A tryptophan on a β-strand, with acidic residues and a run of loop close by, marks the site examined here. The target is a DUF6984 family protein from Flavobacteriaceae, possibly just one domain of it, and the binder is an antibody Fv.

Target sequence: MEAKRDLKIEEYQLLENMLKELKEYDFNLNELKVVDMLDGGMGSLYIVNALKTREERKMNKAIIEKQFYDVDDVPISVSINIDTDGNLFELDIWRVDFNPIINFPKYP

Starting Fv: VH: QVQLQQSGAELVKPGASVKLSCKASGYTFLDYDIYWVKQRPGQGLEWIGEIKPQFSEANFNEKFKSKATLTVDKSSSTAYMQLSSLTSEDSAVYYCTRGRLGKYWGQGTLVTVSA VL: DIQMTQSPASLSVSVGETVTITCRASENVSFLLAWYQQKQGKSPQLLVYAVDYLADGVPSRFSGSGSGTQYSLKINSLQSEDFGSYYCQHLHRLPYTFGGGTKLEIK

Predicted complex (target, then binder):
């Protein structure tokens, strides 16, 4: 069992600002628990669900995807994914050269 | 220094199963997914699926979901792919790669399914 | 699934010529496109990632371009070591499918 934790302020801000672009979704980000995904230093998060374990859940789709740039101008892709029940599942972060991110993405 | 060492060639009969291995070294095994790719003789590359060692979790191309089973042994830094109910369509070279971007490839394992 | 349509399927060209290989995605892949070279009997090797970034050690005669659903790999002044097969792959969302390949042969 990976250790779950609260969102860091920069993680909360990224999620909140990206989700505000989606009129059809209204997720409560307060008290969310996350697990750091071991993805080569990309900063991706699994979003814990109170009713189901990860094994009981299935990823459905990204509901929003945005491109950011790291401090060295290498693109970073960020997606927010939901499960098949429509609940938040992952914050997927990927620096396109597969090196660790330098700075966590910030919404402009 | 990152290396993916795959198991040796397999000659198997139709209807059997085979388990291929991909031993990783030169990096922290939990930090990266392992992808598997199929290539039939003289044909292109097909993405089979991935396994996330952190969660022992596999995701598949739907085409291969009933054919392949992906597992890991974290203690030996080894990923496995089992192919079941073999037919001549499964005769191919199978590669493992580390992570989403194919910077590091195993040398491939030839599977030949012959009566 | 995102389908990757690669063309041409094969090309017969001479050393010194310039070639362009195209890859069309069935939907936007948002920079997340890679190109691989494969020599006969060898594992694929990364050439280009994120549309237009060259992998380490790849000669500058290779270049990638494109956006959205349409992408290209260009080889200027083709060398004898460039013959082989070329594949595009998107890395946008699962499954990470490949194009059908382009076999580049000496004329």
């Amino acid at each position: 069992m990976e250790a779950k934790r609260d969102l860091k302020i920069e993680e909360y801000q990224l999620l909140e600002n990206m989700l505000k672009e989606l009129k059809e979704y209204d997720f409560n980000l307060n008290e969310l628990k996350v697990v750091d995904m071991l993805d080569g230093g990309m900063g991706s998060l699994y979003i814990v669900n109170a009713l189901k374990t990860r094994e009981e859940r299935k990823m459905n789709k990204a509901i929003i995807e945005k491109q950011f740039y790291d401090v060295d101008d290498v693109p970073i892709s960020v997606s927010i994914n939901i499960d098949t029940d429509g609940n938040l599942f992952e914050l997927d972060i990927w620096r396109v050269d597969f090196n660790p991110i330098i700075n966590f993405p910030k919404y402009p | 220094q990152v290396q993916l060492q795959q198991s040796g060639a397999e000659l198997v009969k139709p209807g059997a199963s085979v388990k291929l291995s991909c031993k990783a070294s030169g990096y922290t095994f939990l930090d990266y997914d392992i992808y598997w790719v199929k290539q039939r003789p003289g044909q292109g590359l097909e993405w089979i699926g991935e396994i996330k060692p952190q969660f022992s979790e596999a995701n598949f191309n739907e085409k291969f979901k009933s054919k392949a089973t992906l597992t890991v042994d974290k203690s030996s830094s080894t990923a496995y792919m089992q192919l079941s109910s073999l037919t001549s369509e499964d005769s191919a070279v199978y590669y493992c790669t580390r992570g989403r971007l194919g910077k590091y490839w195993g040398q491939g394992t030839l599977v030949t399914v012959s009566a | 699934d995102i389908q990757m349509t690669q063309s041409p399927a094969s090309l017969s060209v001479s050393v010194g010529e310039t070639v362009t290989i195209t890859c069309r995605a069935s939907e936007n892949v948002s920079f997340l496109l890679a190109w691989y070279q494969q020599k006969q009997g060898k594992s694929p090797q990364l050439l280009v990632y994120a549309v237009d970034y060259l992998a380490d050690g790849v000669p500058s005669r290779f270049s990638g371009s494109g956006s959205g659903t349409q992408y290209s790999l260009k080889i200027n002044s083709l060398q004898s070591e460039d013959f082989g097969s070329y594949y595009c792959q998107h890395l946008h969302r699962l499954p990470y499918t490949f194009g059908g390949g382009t076999k580049l042969e000496i004329k």

All structures and outcomes are computed, so any statement about binding is a prediction rather than a measurement. Binder residues are marked HC (heavy chain) or LC (light chain) and numbered sequentially along each chain. The tryptophan is target W94. Each step is compared with the baseline, the best design up to that point.

## Step 1: HC Q54V

HC Q54, in CDR-H2, hydrogen-bonds to the backbone of target D36 and L38 and rests against M37 and L38. With valine there, the modelled interface deteriorates sharply, and the baseline stays. No reliable binding arrangement emerges, plausibly because valine has no polar group to meet that backbone.

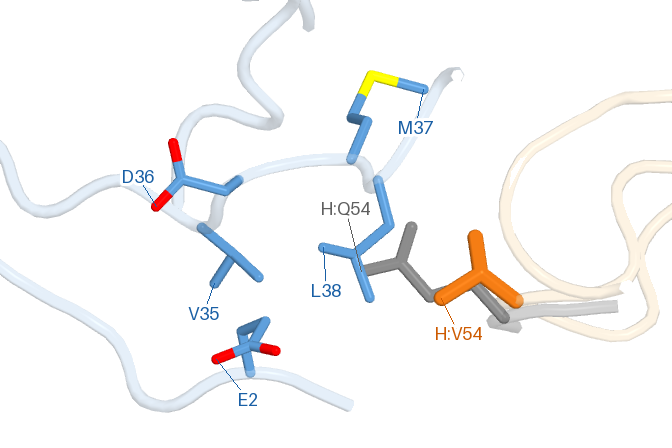
HC Q54V near target D36, M37 and L38, with the old side chain gray, the new one orange and the target's residues blue. Dashes in these pictures mark polar contacts in a single prediction; only those that persist from model to model count as bonds in the text.

## Step 2: HC Y32L

Leucine replaces HC Y32, a CDR-H1 residue lying against target G40 and F98. The modelled interface deteriorates, so tyrosine stays. Leucine only grazes target L38, D39 and G40 and misses F98, suggesting that a broad ring spans these loops better.

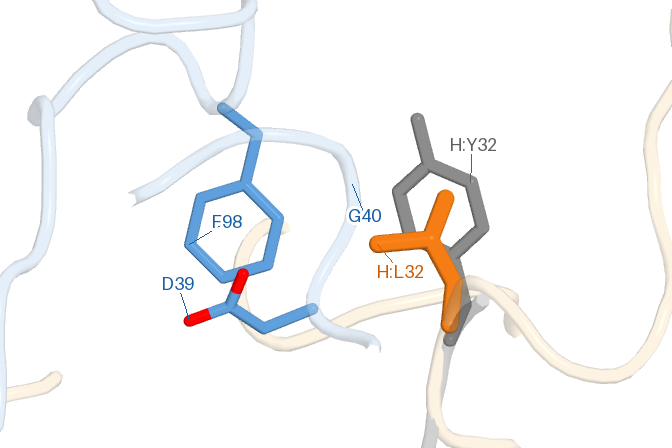
HC Y32L beside target D39, G40 and F98.

## Step 3: HC K52Q

HC K52 in CDR-H2, which just brushes target M37 and R54, becomes glutamine. The modelled interface is essentially unchanged, and lysine is kept. Glutamine hydrogen-bonds to target R54, while HC L101 reaches target D97 and LC Y53 bonds to the target D73 backbone. Extra contacts evidently need not bring a net gain.

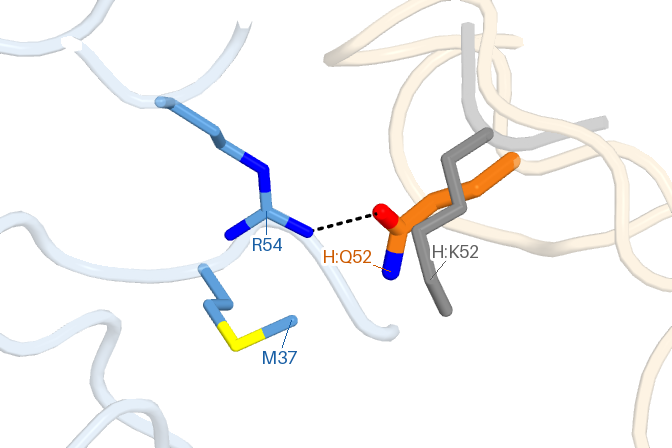
HC K52Q with target M37 and R54.

## Step 4: HC D31P

This step puts proline at HC D31 in CDR-H1, whose backbone hydrogen-bonds to that of target G40. The modelled interface deteriorates severely, and the substitution is dropped. The complex cannot be placed with confidence. Proline lacks a backbone NH and restricts loop shape, either of which could spoil the pairing.

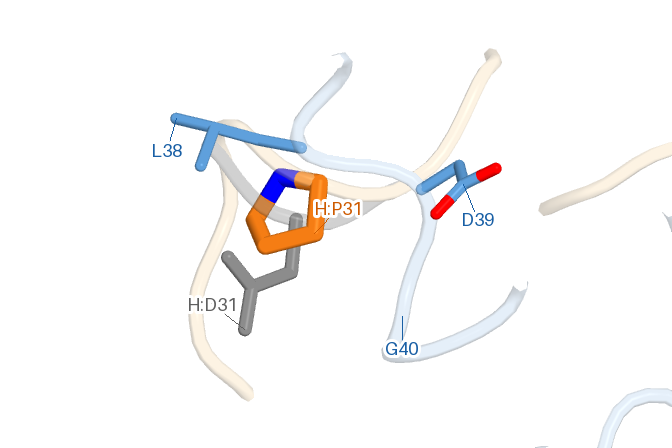
HC D31P next to target L38, D39 and G40.

## Step 5: LC L91F

LC L91, in CDR-L3, sits against target W94. With phenylalanine, the modelled interface improves, giving a new baseline. The ring keeps that contact and probably covers the tryptophan more fully. Elsewhere, HC L101 meets target D97, HC K103 hydrogen-bonds to target N99, and LC F31 reaches target S77.

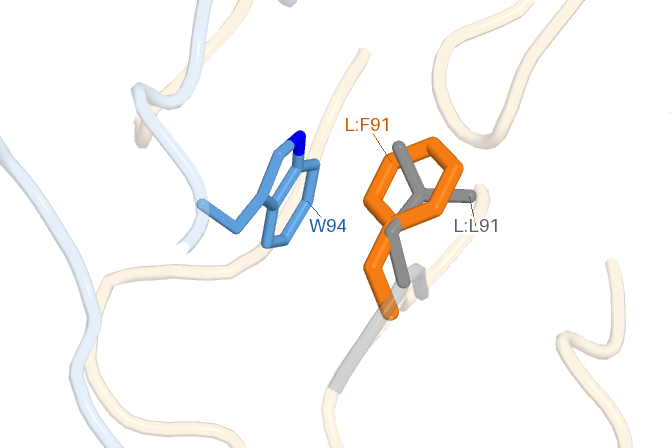
LC L91F alongside target W94.

## Step 6: HC F55W

Tryptophan replaces HC F55, which contacts target M1, M37 and R54 from CDR-H2. Here the modelled interface improves, and the substitution is carried forward. The indole keeps target M37 and R54 and trades M1 for Y46, so its larger face likely suits this patch of methionine, arginine and tyrosine.

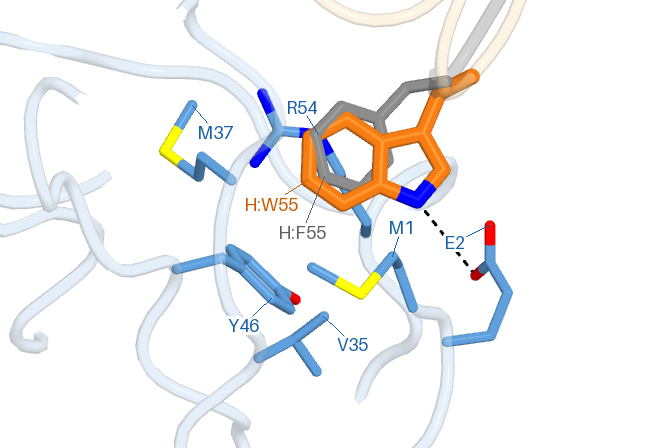
HC F55W among target M1, M37, Y46 and R54.

## Step 7: LC F31Y

LC F31 in CDR-L1 lies across target Q67, P75, S77 and V96, and tyrosine adds a hydroxyl to it. The modelled interface deteriorates, leaving the baseline as it is. The target S77 contact disappears and no hydrogen bond forms, so the hydroxyl may displace the ring without compensation.

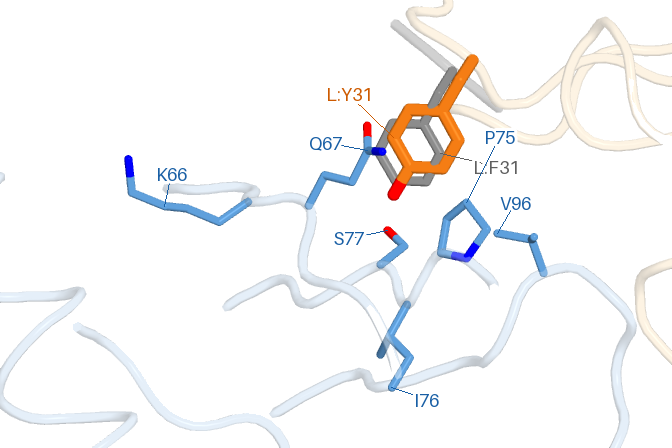
LC F31Y with target Q67, P75, S77 and V96.

## Step 8: LC Y53D and LC F91W

LC Y53, in CDR-L2, hydrogen-bonds to the target D73 backbone and leans on P75, while LC F91 touches target W94. With aspartate and tryptophan in their respective places, the modelled interface deteriorates sharply, and neither is kept. No dependable complex is predicted. Repulsion from target D73 or crowding at W94 could be responsible, but the two cannot be separated.

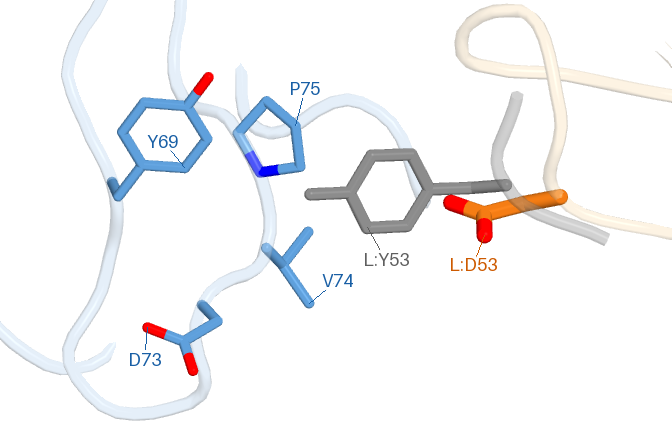
LC Y53D near target D73, V74 and P75.

## Step 9: HC Q54S

Serine takes the place of HC Q54, the partner of target D36, M37 and L38. A large deterioration of the modelled interface follows, and glutamine stays. Serine touches target L38 but makes neither backbone hydrogen bond, and HC W55 shifts from target M37 to V35. Polarity without reach appears insufficient.

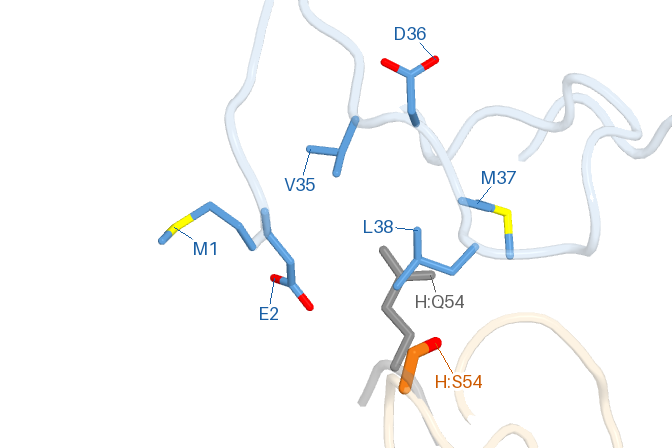
HC Q54S beside target V35, D36, M37 and L38.

## Step 10: HC Q54L and LC Y53T

Leucine replaces HC Q54, which bonds to the backbone of target D36 and L38, and threonine replaces LC Y53, which contacts target D73 and P75. The modelled interface deteriorates heavily, and both are discarded. The predicted arrangement is too uncertain to read. Losing the glutamine amide fits the earlier steps, though threonine may contribute.

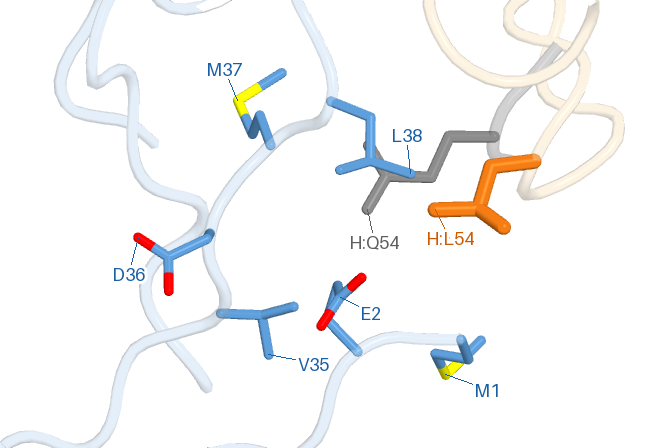
HC Q54L near target D36, M37 and L38.

## Step 11: LC Y53R

Arginine goes in at LC Y53, which bonds to the target D73 backbone and rests on P75. The modelled interface improves, and this becomes the baseline. Arginine keeps both interactions, so the contacts alone do not explain the gain. A long, positive side chain may suit the surroundings of acidic D73, although no salt bridge appears.

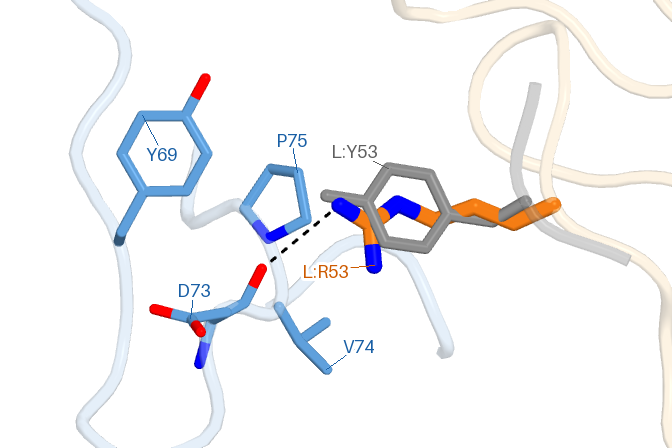
LC Y53R with target D73, V74 and P75.

## Step 12: HC L30A

HC L30 in CDR-H1, which contacts target L38, is trimmed to alanine. The modelled interface holds about level, and the baseline retains leucine. Alanine hardly reaches the target, so this hydrophobic contact seems to contribute little.

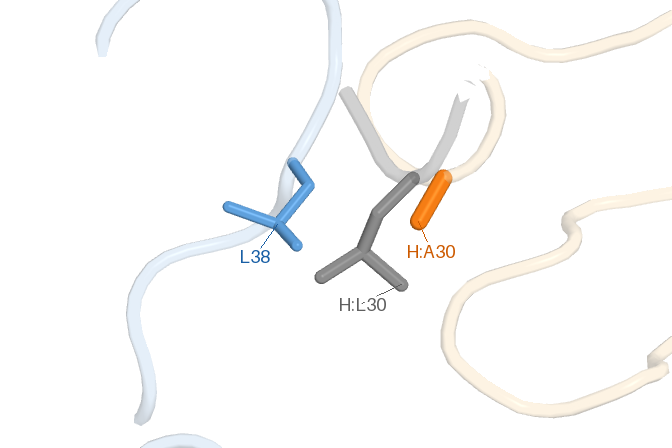
HC L30A next to target L38.

## Step 13: HC L101F

HC L101, in CDR-H3, nestles against target D97 and F98. When it becomes phenylalanine, the modelled interface deteriorates markedly, so leucine remains. The ring contacts target W94 and V96 instead. HC K103 loses its hydrogen bonds to target D97 and N99, and HC D31 its backbone bond to target D39, suggesting that the added bulk unsettles neighbouring loops.

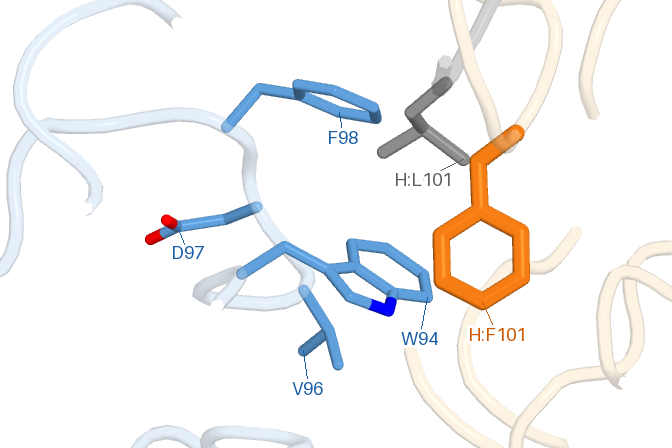
HC L101F among target W94, V96, D97 and F98.

## Step 14: HC Q54E and HC W55F

HC Q54, bonded to the backbone of target D36 and L38, becomes glutamate, and HC W55, against target M37, Y46 and R54, returns to phenylalanine. Together they make the modelled interface deteriorate steeply, and the baseline stands.

Glutamate keeps the target L38 bond but loses D36, perhaps because it cannot donate a hydrogen bond. Phenylalanine gives up target Y46, HC D31 loses its bond to target D39, and HC E57 nears the like-charged target E90. Since phenylalanine already trails tryptophan in step 6, glutamate cannot take all the blame.

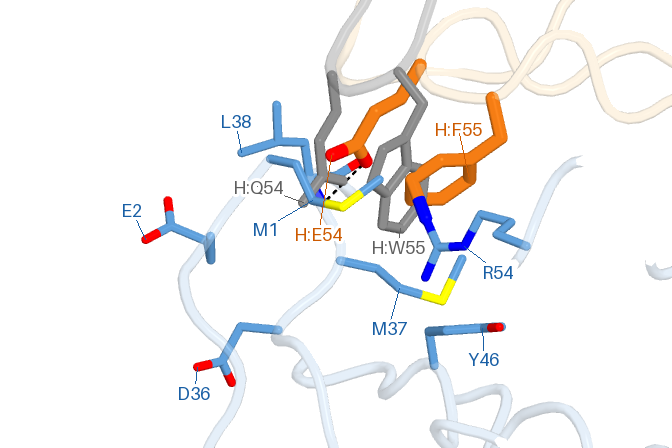
HC Q54E and HC W55F with target D36, M37, L38, Y46 and R54.

## Step 15: HC E57S and LC Y49E

HC E57 in CDR-H2 forms a salt bridge with target R54, and framework residue LC Y49 contacts target V96 and D97. With serine and glutamate respectively, the modelled interface improves, and both join the baseline.

The contacts explain this poorly: the salt bridge is gone, and LC E49 lies against the like-charged target D97. LC F31 gains target I76, and LC R53 gains target V74 while losing its D73 bond. The light chain may settle more closely, but neither substitution can be credited alone.

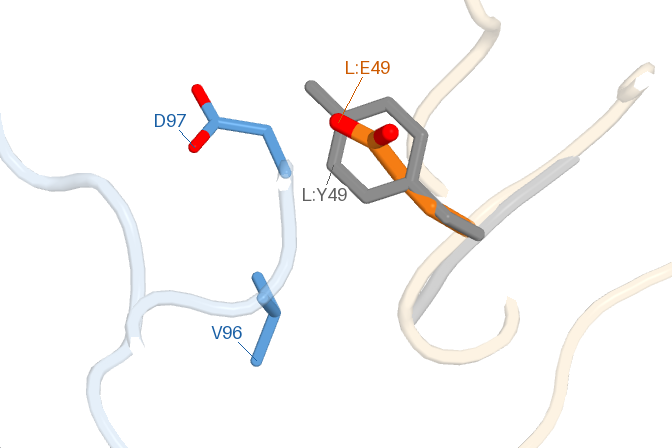
LC Y49E beside target V96 and D97.

## Step 16: LC L32P

Proline replaces LC L32, which touches target W94 from CDR-L1. The modelled interface deteriorates greatly, and leucine is retained. Proline contacts target W94 and V96, but neighbouring LC F31 loses target P75, I76 and V96. An altered loop shape probably pulls that ring away.

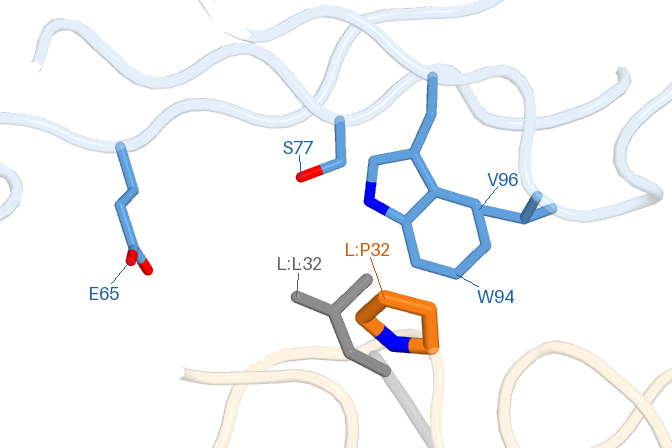
LC L32P near target W94 and V96.

## Step 17: LC A50I

LC A50 in CDR-L2, which sits against target V96, is enlarged to isoleucine. The baseline keeps alanine, as the modelled interface deteriorates sharply. Isoleucine adds target P75, but LC F31 loses target Q67 and P75, and HC K103 loses its bond to target N99. The branched side chain likely acts as a wedge.

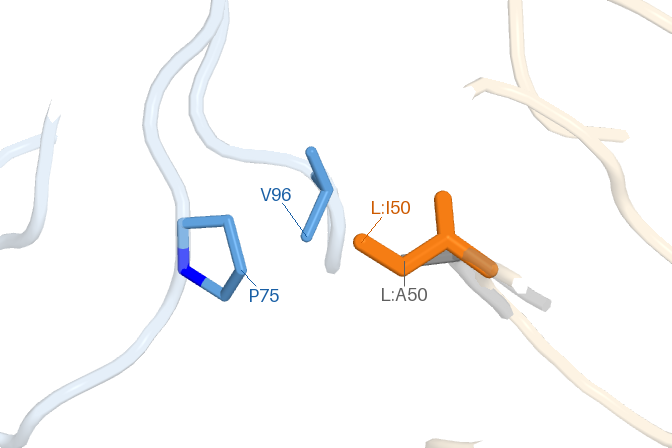
LC A50I with target P75 and V96.

## Step 18: HC K103Y

HC K103, in CDR-H3, hydrogen-bonds to target N99 and the D97 backbone. With tyrosine, the modelled interface deteriorates, and the substitution is not kept. Tyrosine finds no lasting contact, suggesting that a flexible amine serves this polar loop better than a rigid ring.

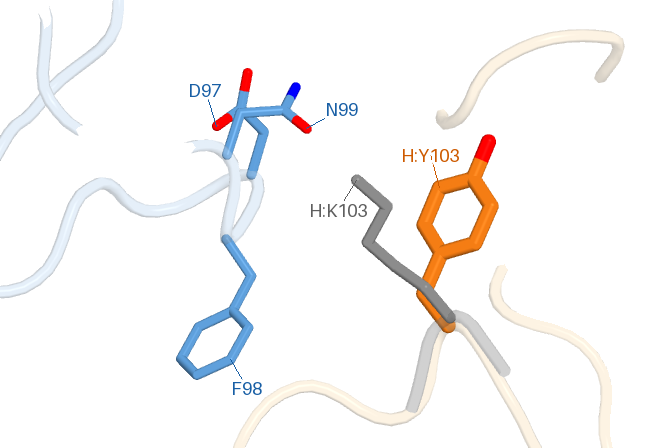
HC K103Y near target D97, F98 and N99.

## The resulting design

The best design is the baseline from step 15, carrying HC F55W and E57S with LC Y49E, Y53R and L91F. Its modelled interface is confidently predicted and greatly improved over the start.

Final Fv: VH: QVQLQQSGAELVKPGASVKLSCKASGYTFLDYDIYWVKQRPGQGLEWIGEIKPQWSSANFNEKFKSKATLTVDKSSSTAYMQLSSLTSEDSAVYYCTRGRLGKYWGQGTLVTVSA VL: DIQMTQSPASLSVSVGETVTITCRASENVSFLLAWYQQKQGKSPQLLVEAVDRLADGVPSRFSGSGSGTQYSLKINSLQSEDFGSYYCQHFHRLPYTFGGGTKLEIK

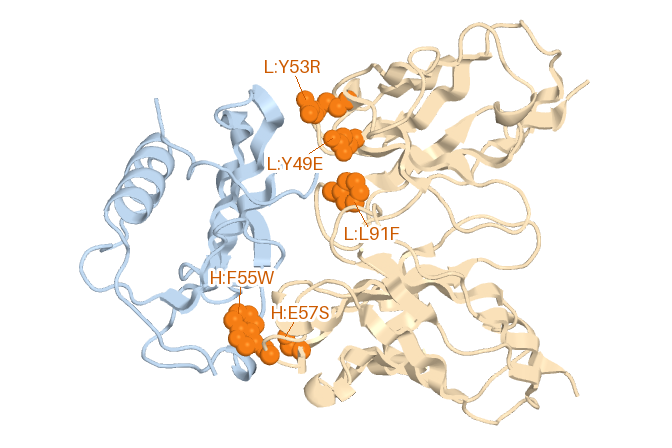
The whole final complex, with the target pale blue, the binder pale orange and side chains that differ from the start as orange spheres.

## What this target wants

The predictions favor phenylalanine at LC 91 against target W94, accompanied by LC L32 and by HC R100, which also forms a salt bridge with target D92. Along target D36 to G40, they favor backbone hydrogen bonds from glutamine at HC 54 and the main chain at HC 31, with an aromatic ring at HC 32. Beside these, tryptophan at HC 55 covers target M37, Y46 and R54.

Around target P75 and V96, the preference is for phenylalanine at LC 31, a small residue at LC 50 and arginine at LC 53. The target loop from D97 to N99 is best met by leucine at HC 101 and lysine at HC 103. HC 30 and 52 tolerate the changes tried, while HC S57 and LC E49 are supported only as a pair.

The predictions argue against replacing HC Q54, placing proline at HC 31 or LC 32, adding a hydroxyl at LC 31, and adding bulk at HC 101 or LC 50, where new contacts come at the expense of neighbouring ones.